Ranked minibinder variants against a Janthinobacterium secreted protein

The target was a secreted protein from Janthinobacterium: MKLAALLLSTACLSAQAQAQVQPPIVLDGQYSARTDEMSLQIIGERVCFVPDKAQWSRLPRPAATHAVWFCFSNDGEARRLLRVPARQADNCGWQARARIVIDTYQAYVEQGDGNDMARLASVVKVAQPNAIACE

The starting minibinder was: MAQSPAAIAPFTPRVMKRFMKELAKKDPEKAREIAAEQEKAGLLTIDNPANLSDDQREKLYRANLALFRAIKP

Folding the sequences together gives this model.
């Protein structure tokens, strides 16, 4: 009885520590800010990022059940920091390579079509953006 | 020329399932046609997309686009 209560307390502390402390993670990869109808339905107006494969293991995820990509939880600030161009009618978004720092990674572990999220803390560098073709 | 959308888009089998359910309500015959194509391409058995090749990502993107276009009026 008391041993079971002690184990439950340990589990609570572990979950609390995991949620409270995530060191910043430096990533290289490509952001995308899509405006095609399909992407708007799947991810809305969020800016998203695909890290280079060599860096996928840096992300604090349970065993992979999704492709490794995430969207920024602070998408307004992310657009500013990544210098995402204004929307233009003749393309379906913008993409560029960047070196970024994220924190507050939230892996999507439920059933459904959700995605991982992270807060963009800073941008170390960002390349000149390229337009995404509409399909 | 624009870069391939498949390299950077979030394409999961879960999205494909959602679009297929929606299409089946609107156009069951088209839904069956597309499902047969997805089965032949091996897309219905992808459980862990983290290890997809570029070719598989392109196929998954195209499958989702076909479903999305079929759902639209």
């Amino acid at each position: 009885m008391k041993l079971a209560a002690l184990l439950l307390s340990t589990a609570c502390l572990s979950a609390q520590a995991q949620a409270q402390v995530q060191p910043p993670i430096v990533l290289d990869g490509q952001y995308s800010a899509r405006t095609d109808e399909m992407s708007l339905q799947i991810i809305g107006e969020r800016v998203c990022f695909v890290p280079d494969k060599a860096q996928w293991s840096r992300l604090p995820r349970p065993a992979a059940t999704h492709a490794v990509w995430f969207c920024f939880s602070n998408d307004g600030e992310a657009r500013r920091l990544l210098r995402v161009p204004a929307r233009q009618a003749d393309n379906c978004g913008w993409q560029a390579r960047a070196r970024i720092v994220i924190d507050t990674y939230q892996a999507y572990v439920e059933q459904g079509d959700g995605n991982d999220m992270a807060r963009l803390a800073s941008v170390v560098k960002v390349a000149q953006p390229n337009a995404i073709a509409c399909e | 020329m624009a870069q391939s959308p498949a390299a950077i888009a979030p394409f999961t089998p879960r999205v494909m399932k959602r679009f297929m359910k929606e299409l089946a309500k609107k156009d069951p015959e088209k839904a069956r046609e597309i499902a047969a194509e997805q089965e032949k391409a091996g897309l219905l058995t992808i459980d862990n997309p983290a290890n997809l090749s570029d070719d598989q990502r392109e196929k998954l993107y195209r499958a989702n686009l076909a479903l999305f276009r079929a759902i639209k009026p």

All structures, and all verdicts on whether binding rose, fell or held, were computed rather than measured.

1. With T12→Y + F68→A on the binder, predicted affinity fell far below that of the starting design, which remained the incumbent. Binder T12 had only grazed target W69, whereas F68, in helix 3, had rested against target E37, M38 and Q41. The variant could not be placed reliably. Losing the aromatic ring seemed the likelier cause, although the replacements were not tested separately.

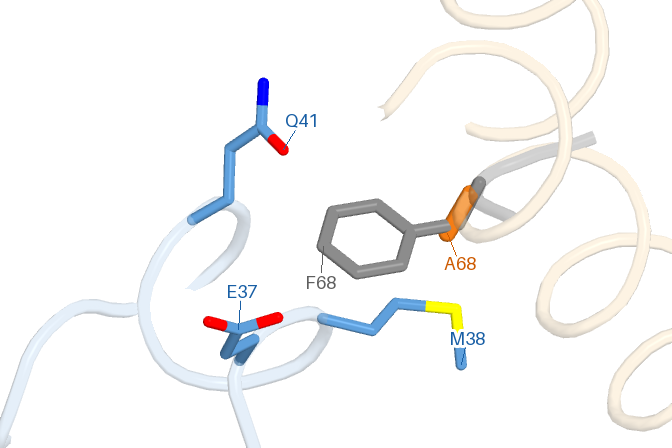
F68→A laid onto the incumbent's pose, with the old side chain gray, the new one orange and target E37, M38 and Q41 blue. Dashes in these pictures mark polar contacts in a single prediction; a bond that most other predictions lack is treated as absent in the text.

2. With I8→R + L65→R in place, the binder was predicted to bind far worse than the incumbent. Its loop residue I8 had lain against target R34, and L65, in helix 3, against target M38. No trustworthy pose emerged. One new arginine might have repelled R34, while the other would have put a charge against a nonpolar methionine.

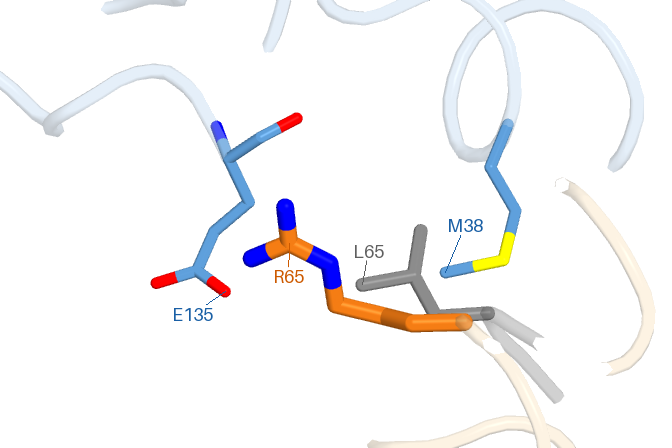
L65→R laid onto the incumbent's pose, near target M38 and E135.

3. After Y61→D + L65→I, the complex was expected to form far less readily. Both original residues had met target M38 from helix 3, and their replacements could not be located with confidence. Aspartate offers little nonpolar surface, and isoleucine branches closer to the backbone than leucine, so either could have spoiled the fit around the methionine.

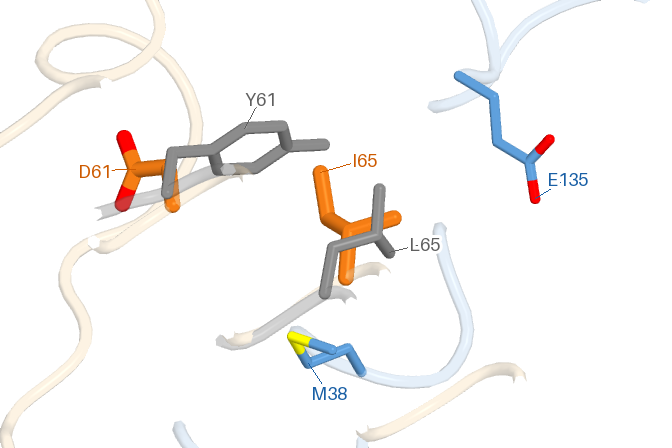
Y61→D + L65→I, shown with target M38 and E135.

4. The interface after R14→E + F68→Y was modelled as about equally stable, and the incumbent stayed. In helix 1, R14 had touched target H66, G112 and D113; glutamate kept only D113. Tyrosine retained the contacts with target E37, M38 and Q41, suggesting that either ring could serve. The pose also shifted: binder F11 reached target A67 and W69, binder R57 hydrogen-bonded to the backbone of target V68, and binder V15 left target I42.

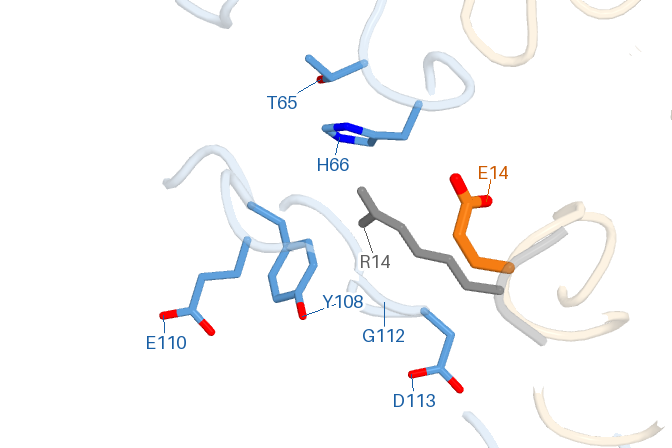
R14→E, shown with target H66, G112, D113 and their neighbours.

5. With R14→E + K59→A, the target was predicted to be held about as tightly, and neither replacement was kept. Glutamate again touched only target D113, while position 59 in helix 3 made no lasting contact before or after. Binder A50 gained contact with target T65, and binder Y61 packed against and hydrogen-bonded to target R34, perhaps offsetting the lost arginine contacts.

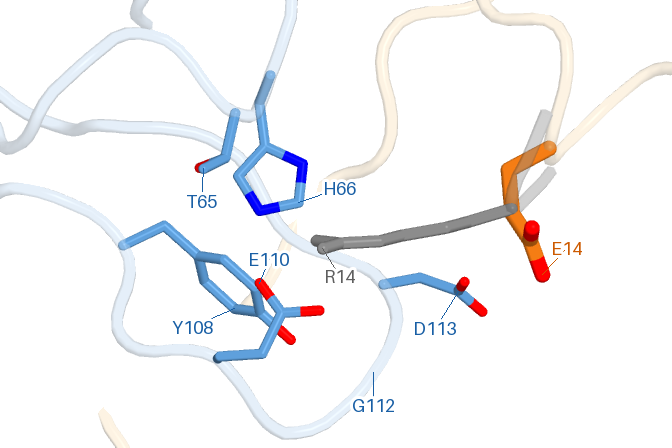
R14→E, with target T65, H66, G112 and D113 among the residues drawn.

6. Y61→R + L65→F sharply decreased predicted affinity. Both helix 3 positions had leaned on target M38, and the variant had no dependable pose. Arginine exchanged an aromatic face for a flexible, charged chain, and phenylalanine added bulk, so a mismatch in either chemistry or shape was plausible.

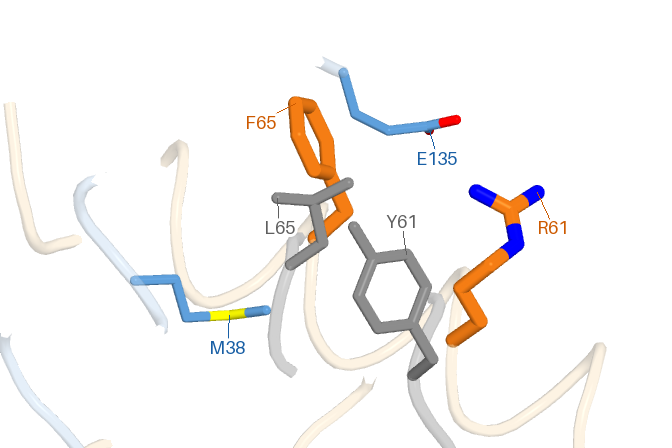
Y61→R + L65→F laid onto the incumbent's pose, near target M38 and E135.

7. Carrying P10→Q + V15→W, the binder was predicted to bind far better, and this design became the incumbent. Loop residue P10 had touched target W69; glutamine kept that contact, reached I42 and I43, and hydrogen-bonded to S39. Tryptophan in helix 1 had the same partners as valine, target I42 and D113. Binder Q3 and S4 gained hydrogen bonds to target R34 and Q95 respectively, and binder A6 met target Q30, though binder R14 lost its packing against target G112. Removing proline may have freed the loop to settle along the target, but this pair alone could not assign the credit.

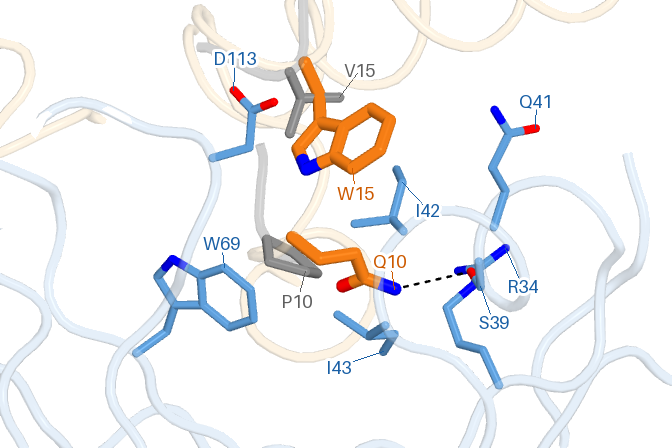
P10→Q + V15→W, shown with target S39, I42, I43, W69 and D113.

8. After Q10→D + F11→Y, the complex was expected to form far less readily than the new incumbent's. Aspartate merely brushed target W69, giving up S39, I42 and I43. Binder F11, in the same loop, had nestled against target R34, M38 and I42, but tyrosine found no steady partner. Hydrogen bonds from binder Q3 and A7 to target R34 also vanished. A shorter, charged side chain or an added hydroxyl could have unsettled the loop on this largely nonpolar patch.

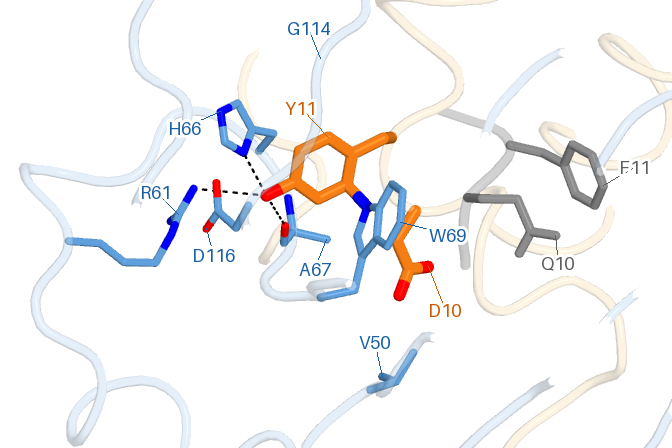
Q10→D + F11→Y, with the old binder laid onto the new pose near target H66, A67 and W69.

9. The interface after L65→P + F68→N was modelled as far less stable, with no reliable pose. Leucine had contacted target M38, and phenylalanine both E37 and M38. Proline tends to break helices and asparagine is small and polar, so helix 3 may have lost both its shape and its nonpolar face.

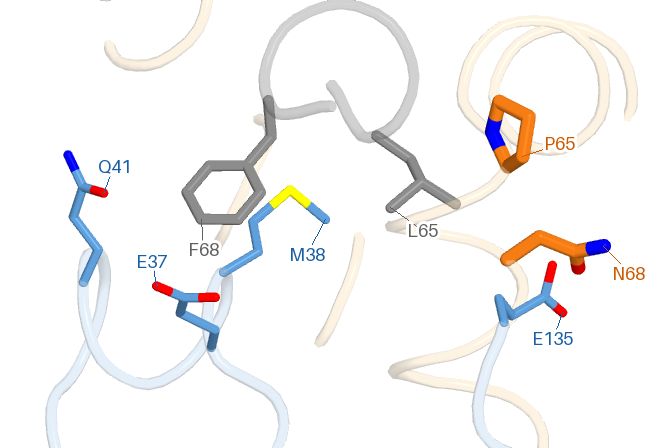
L65→P + F68→N laid onto the incumbent's pose, near target E37, M38, Q41 and E135.

10. With A2→K + P49→D, the target was predicted to be held more tightly, and both replacements passed into the incumbent. Binder position 2 had no steady contact in either form. Loop residue P49 had made a backbone-to-backbone hydrogen bond with target A67, and aspartate also bonded to that backbone. New hydrogen bonds joined binder R14 to the backbone of target G114 and the backbone of binder A50 to target K53, while binder N48 met target T65. Binder Q10 lost its bond to target S39, and A50 left target A64. The gains around position 49 suggested a better-seated loop, though the aspartate's contribution was not isolated.

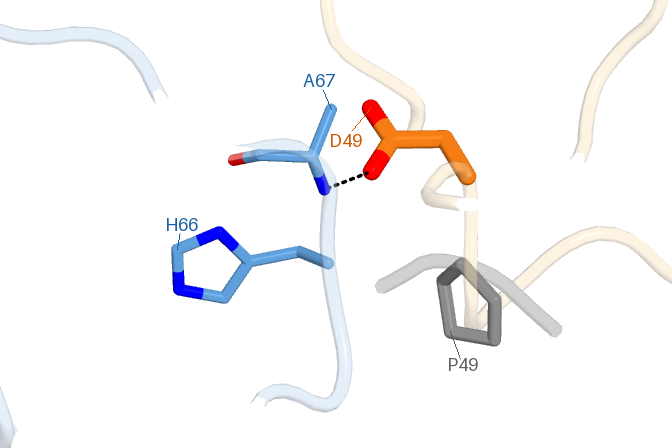
P49→D, shown with target H66 and A67.

11. A7→L + L65→K lowered predicted affinity far below the updated incumbent's. Leucine kept the loop's backbone hydrogen bond to target R34 and added contact with Q95; lysine still touched target M38 and formed a salt bridge with E135. However, binder S4 lost its bond to target Q95, and binder Q10 left target I42 and I43. Crowding of the loop, or the cost of a charge beside methionine, may have outweighed the additions.

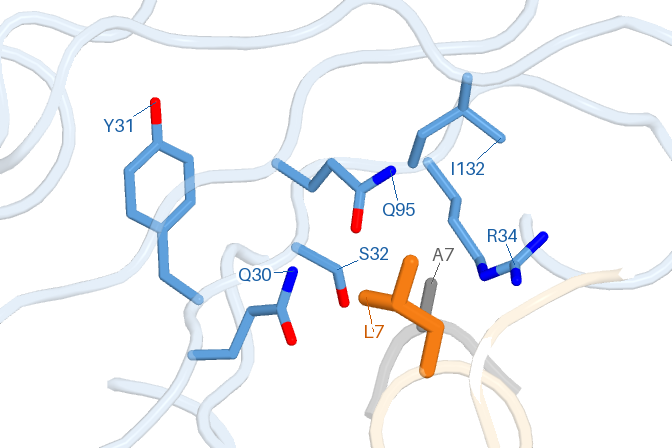
A7→L, shown with target Q30, R34, Q95 and their neighbours.

12. With Q10→P + N64→Q in place, the binder was predicted to bind far worse. Proline retained target I43 and W69 but not I42, and binder Q3 lost its bond to target R34. In helix 3, N64 had sat against target M38, which the longer glutamine scarcely reached. The result fitted a preference for glutamine at position 10, although position 64 could have shared the blame.

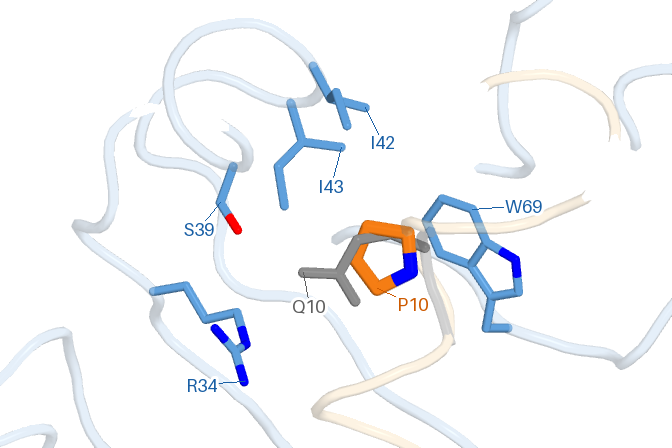
Q10→P, shown with target R34, S39, I42, I43 and W69.

13. After S4→H + W15→A, the complex was expected to form about as readily, leaving the incumbent in place. Histidine traded the loop serine's hydrogen bonds with target Q30 and Q95 for packing against them. Alanine only skimmed target I42 and D113, where tryptophan had rested. Unless histidine compensated, the large ring mattered little, which pointed toward Q10 as the main contributor in design 7.

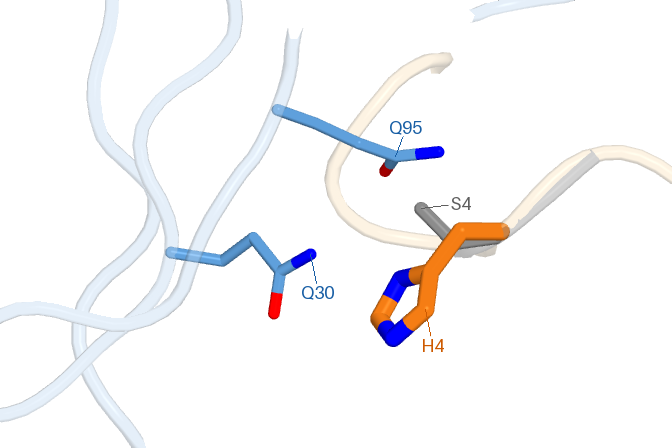
S4→H, shown with target Q30 and Q95.

14. The interface after Q10→M + Y61→H was modelled as far less stable. Methionine kept target I43 and W69 but exchanged I42 for R34. Histidine hydrogen-bonded to target E135 and still packed against it, but lost the tyrosine's contact with M38. The new polar bond apparently did not make up for poorer coverage of I42 and M38.

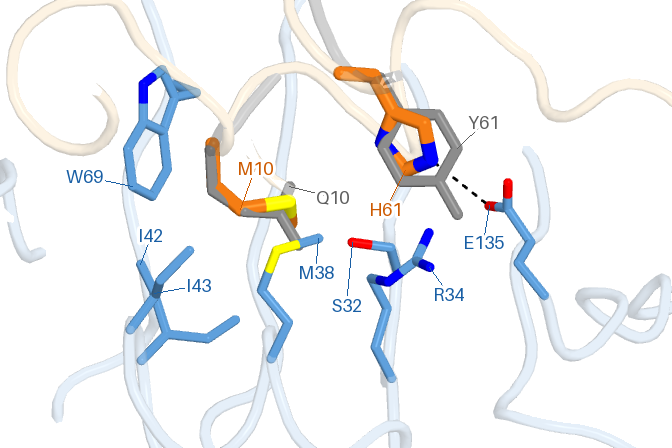
Q10→M + Y61→H, shown with target R34, M38, I42, I43, W69 and E135.

15. With R14→H + A50→T, the target was predicted to be held far more weakly, and the pose was uncertain. Binder R14 had hydrogen-bonded to the backbone of target G112 and G114; loop residue A50 had touched target H66 and bonded through its backbone to K53. Histidine lacks arginine's reach, but glutamate had been tolerated there in the starting design, so crowding by the branched threonine was also a credible cause.

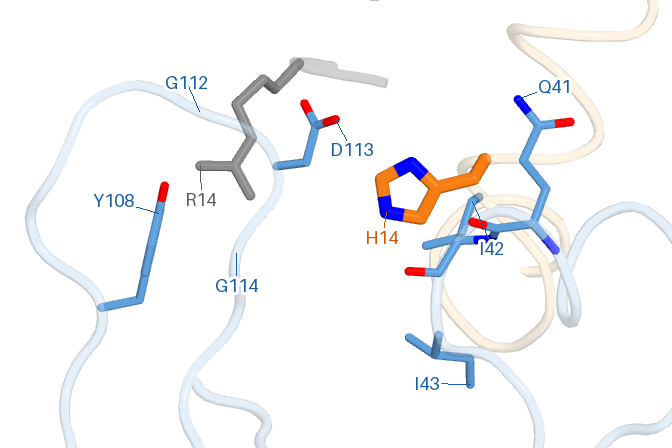
R14→H laid onto the incumbent's pose, near target G112, D113 and G114.

16. R18→E + D47→E greatly decreased predicted affinity and left no convincing pose. R18 in helix 1 had formed a salt bridge with target D113, whereas loop residue D47 had hardly met target T65. Reversing the charge opposite D113 seemed more costly than lengthening a peripheral acid, though both changed together.

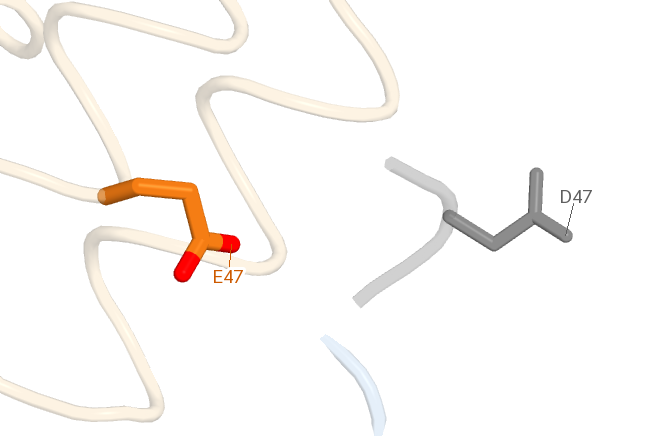
D47→E laid onto the incumbent's pose, with no target residue near enough to draw.

17. Carrying F11→W + R18→L, the binder was predicted to bind far worse. Tryptophan kept target M38 and I42, lost R34, and added S39 and I43. Leucine touched target D113 but could not form the salt bridge. Binder A9, Q10 and N64 also lost contact with target W69, I42 and M38 respectively. The larger ring may have displaced its neighbours, the missing charge may have mattered, or both.

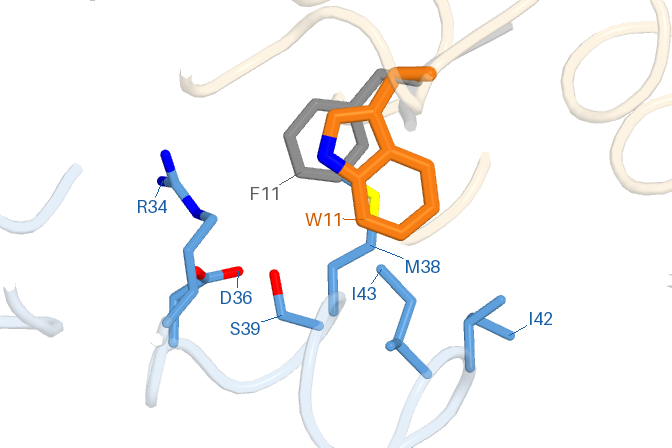
F11→W, shown with target R34, M38, S39, I42 and I43.

18. After D49→L + L65→F, the complex was expected to form far less readily, and it could not be modelled with confidence. Binder D49 had bonded to the backbone of target A67, which a leucine side chain cannot do. Binder L65 had fitted against target M38 and E135, where phenylalanine may have been too bulky, as in design 6.

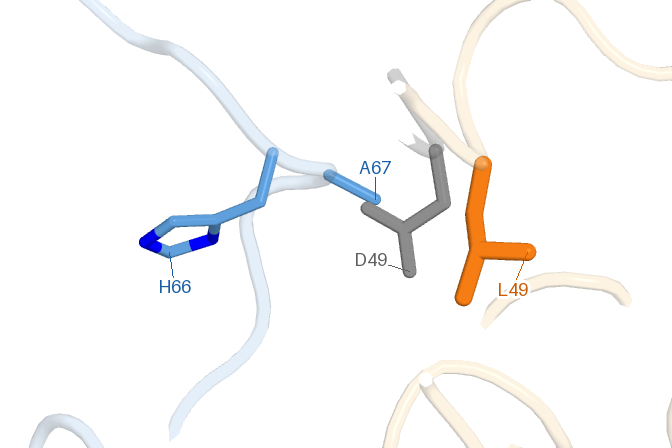
D49→L laid onto the incumbent's pose, near target H66 and A67.

19. The interface after M1→H + A7→H was modelled as less stable, so the incumbent stood. Binder M1 had only grazed target E135, while the backbone of A7 had bonded to target R34; neither histidine made a lasting contact. Binder S4 lost its bond to target Q95, and binder Q10 left target I42 while regaining its bond to S39. As in design 11, a larger residue at position 7 may have disturbed the loop.

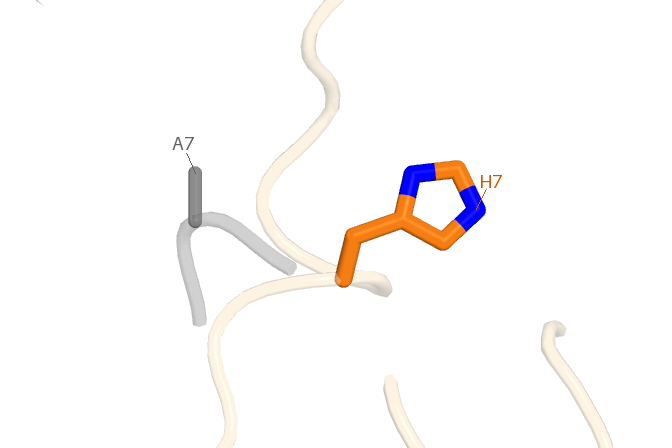
A7→H, with the old binder laid onto the new pose and no target residue near enough to draw.

The best overall was design 10, which carried A2→K + P10→Q + V15→W + P49→D, had a confidently predicted interface and ranked far above the start: MKQSPAAIAQFTPRWMKRFMKELAKKDPEKAREIAAEQEKAGLLTIDNDANLSDDQREKLYRANLALFRAIKP

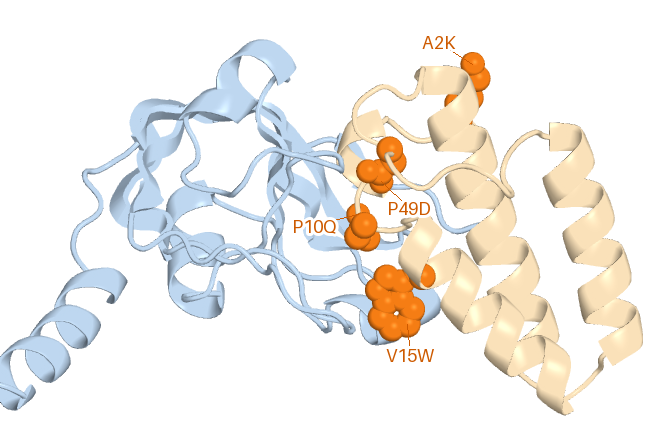
The whole final complex, with the target pale blue, the binder pale orange and side chains that differ from the start as orange spheres.

The predictions favored a binder that covered target M38 and I42 with well-fitted, largely nonpolar side chains, although paired replacements left each individual preference an inference. On helix 3, that meant tyrosine at 61, leucine at 65 and an aromatic ring, phenylalanine or tyrosine, at 68. Every design that altered binder Y61 or L65 fared far worse, even with a new polar bond to target E135.

In the binder's opening loop, they favored a small residue at 7, whose backbone bonded to target R34, glutamine at 10 against target I42, I43 and W69, and phenylalanine at 11 against target R34, M38 and I42. The glutamine's bond to target S39 appeared dispensable. Elsewhere they favored arginine at binder position 18 opposite target D113, and aspartate at 49 with alanine at 50 beside target A67, H66 and K53. Binder position 15 seemed permissive, and position 14 accepted glutamate in the starting design.

The predictions disfavored charge, proline or a lost ring on the helix face covering target M38, extra bulk at binder positions 7, 11 and 65, and removal of the positive charge facing target D113.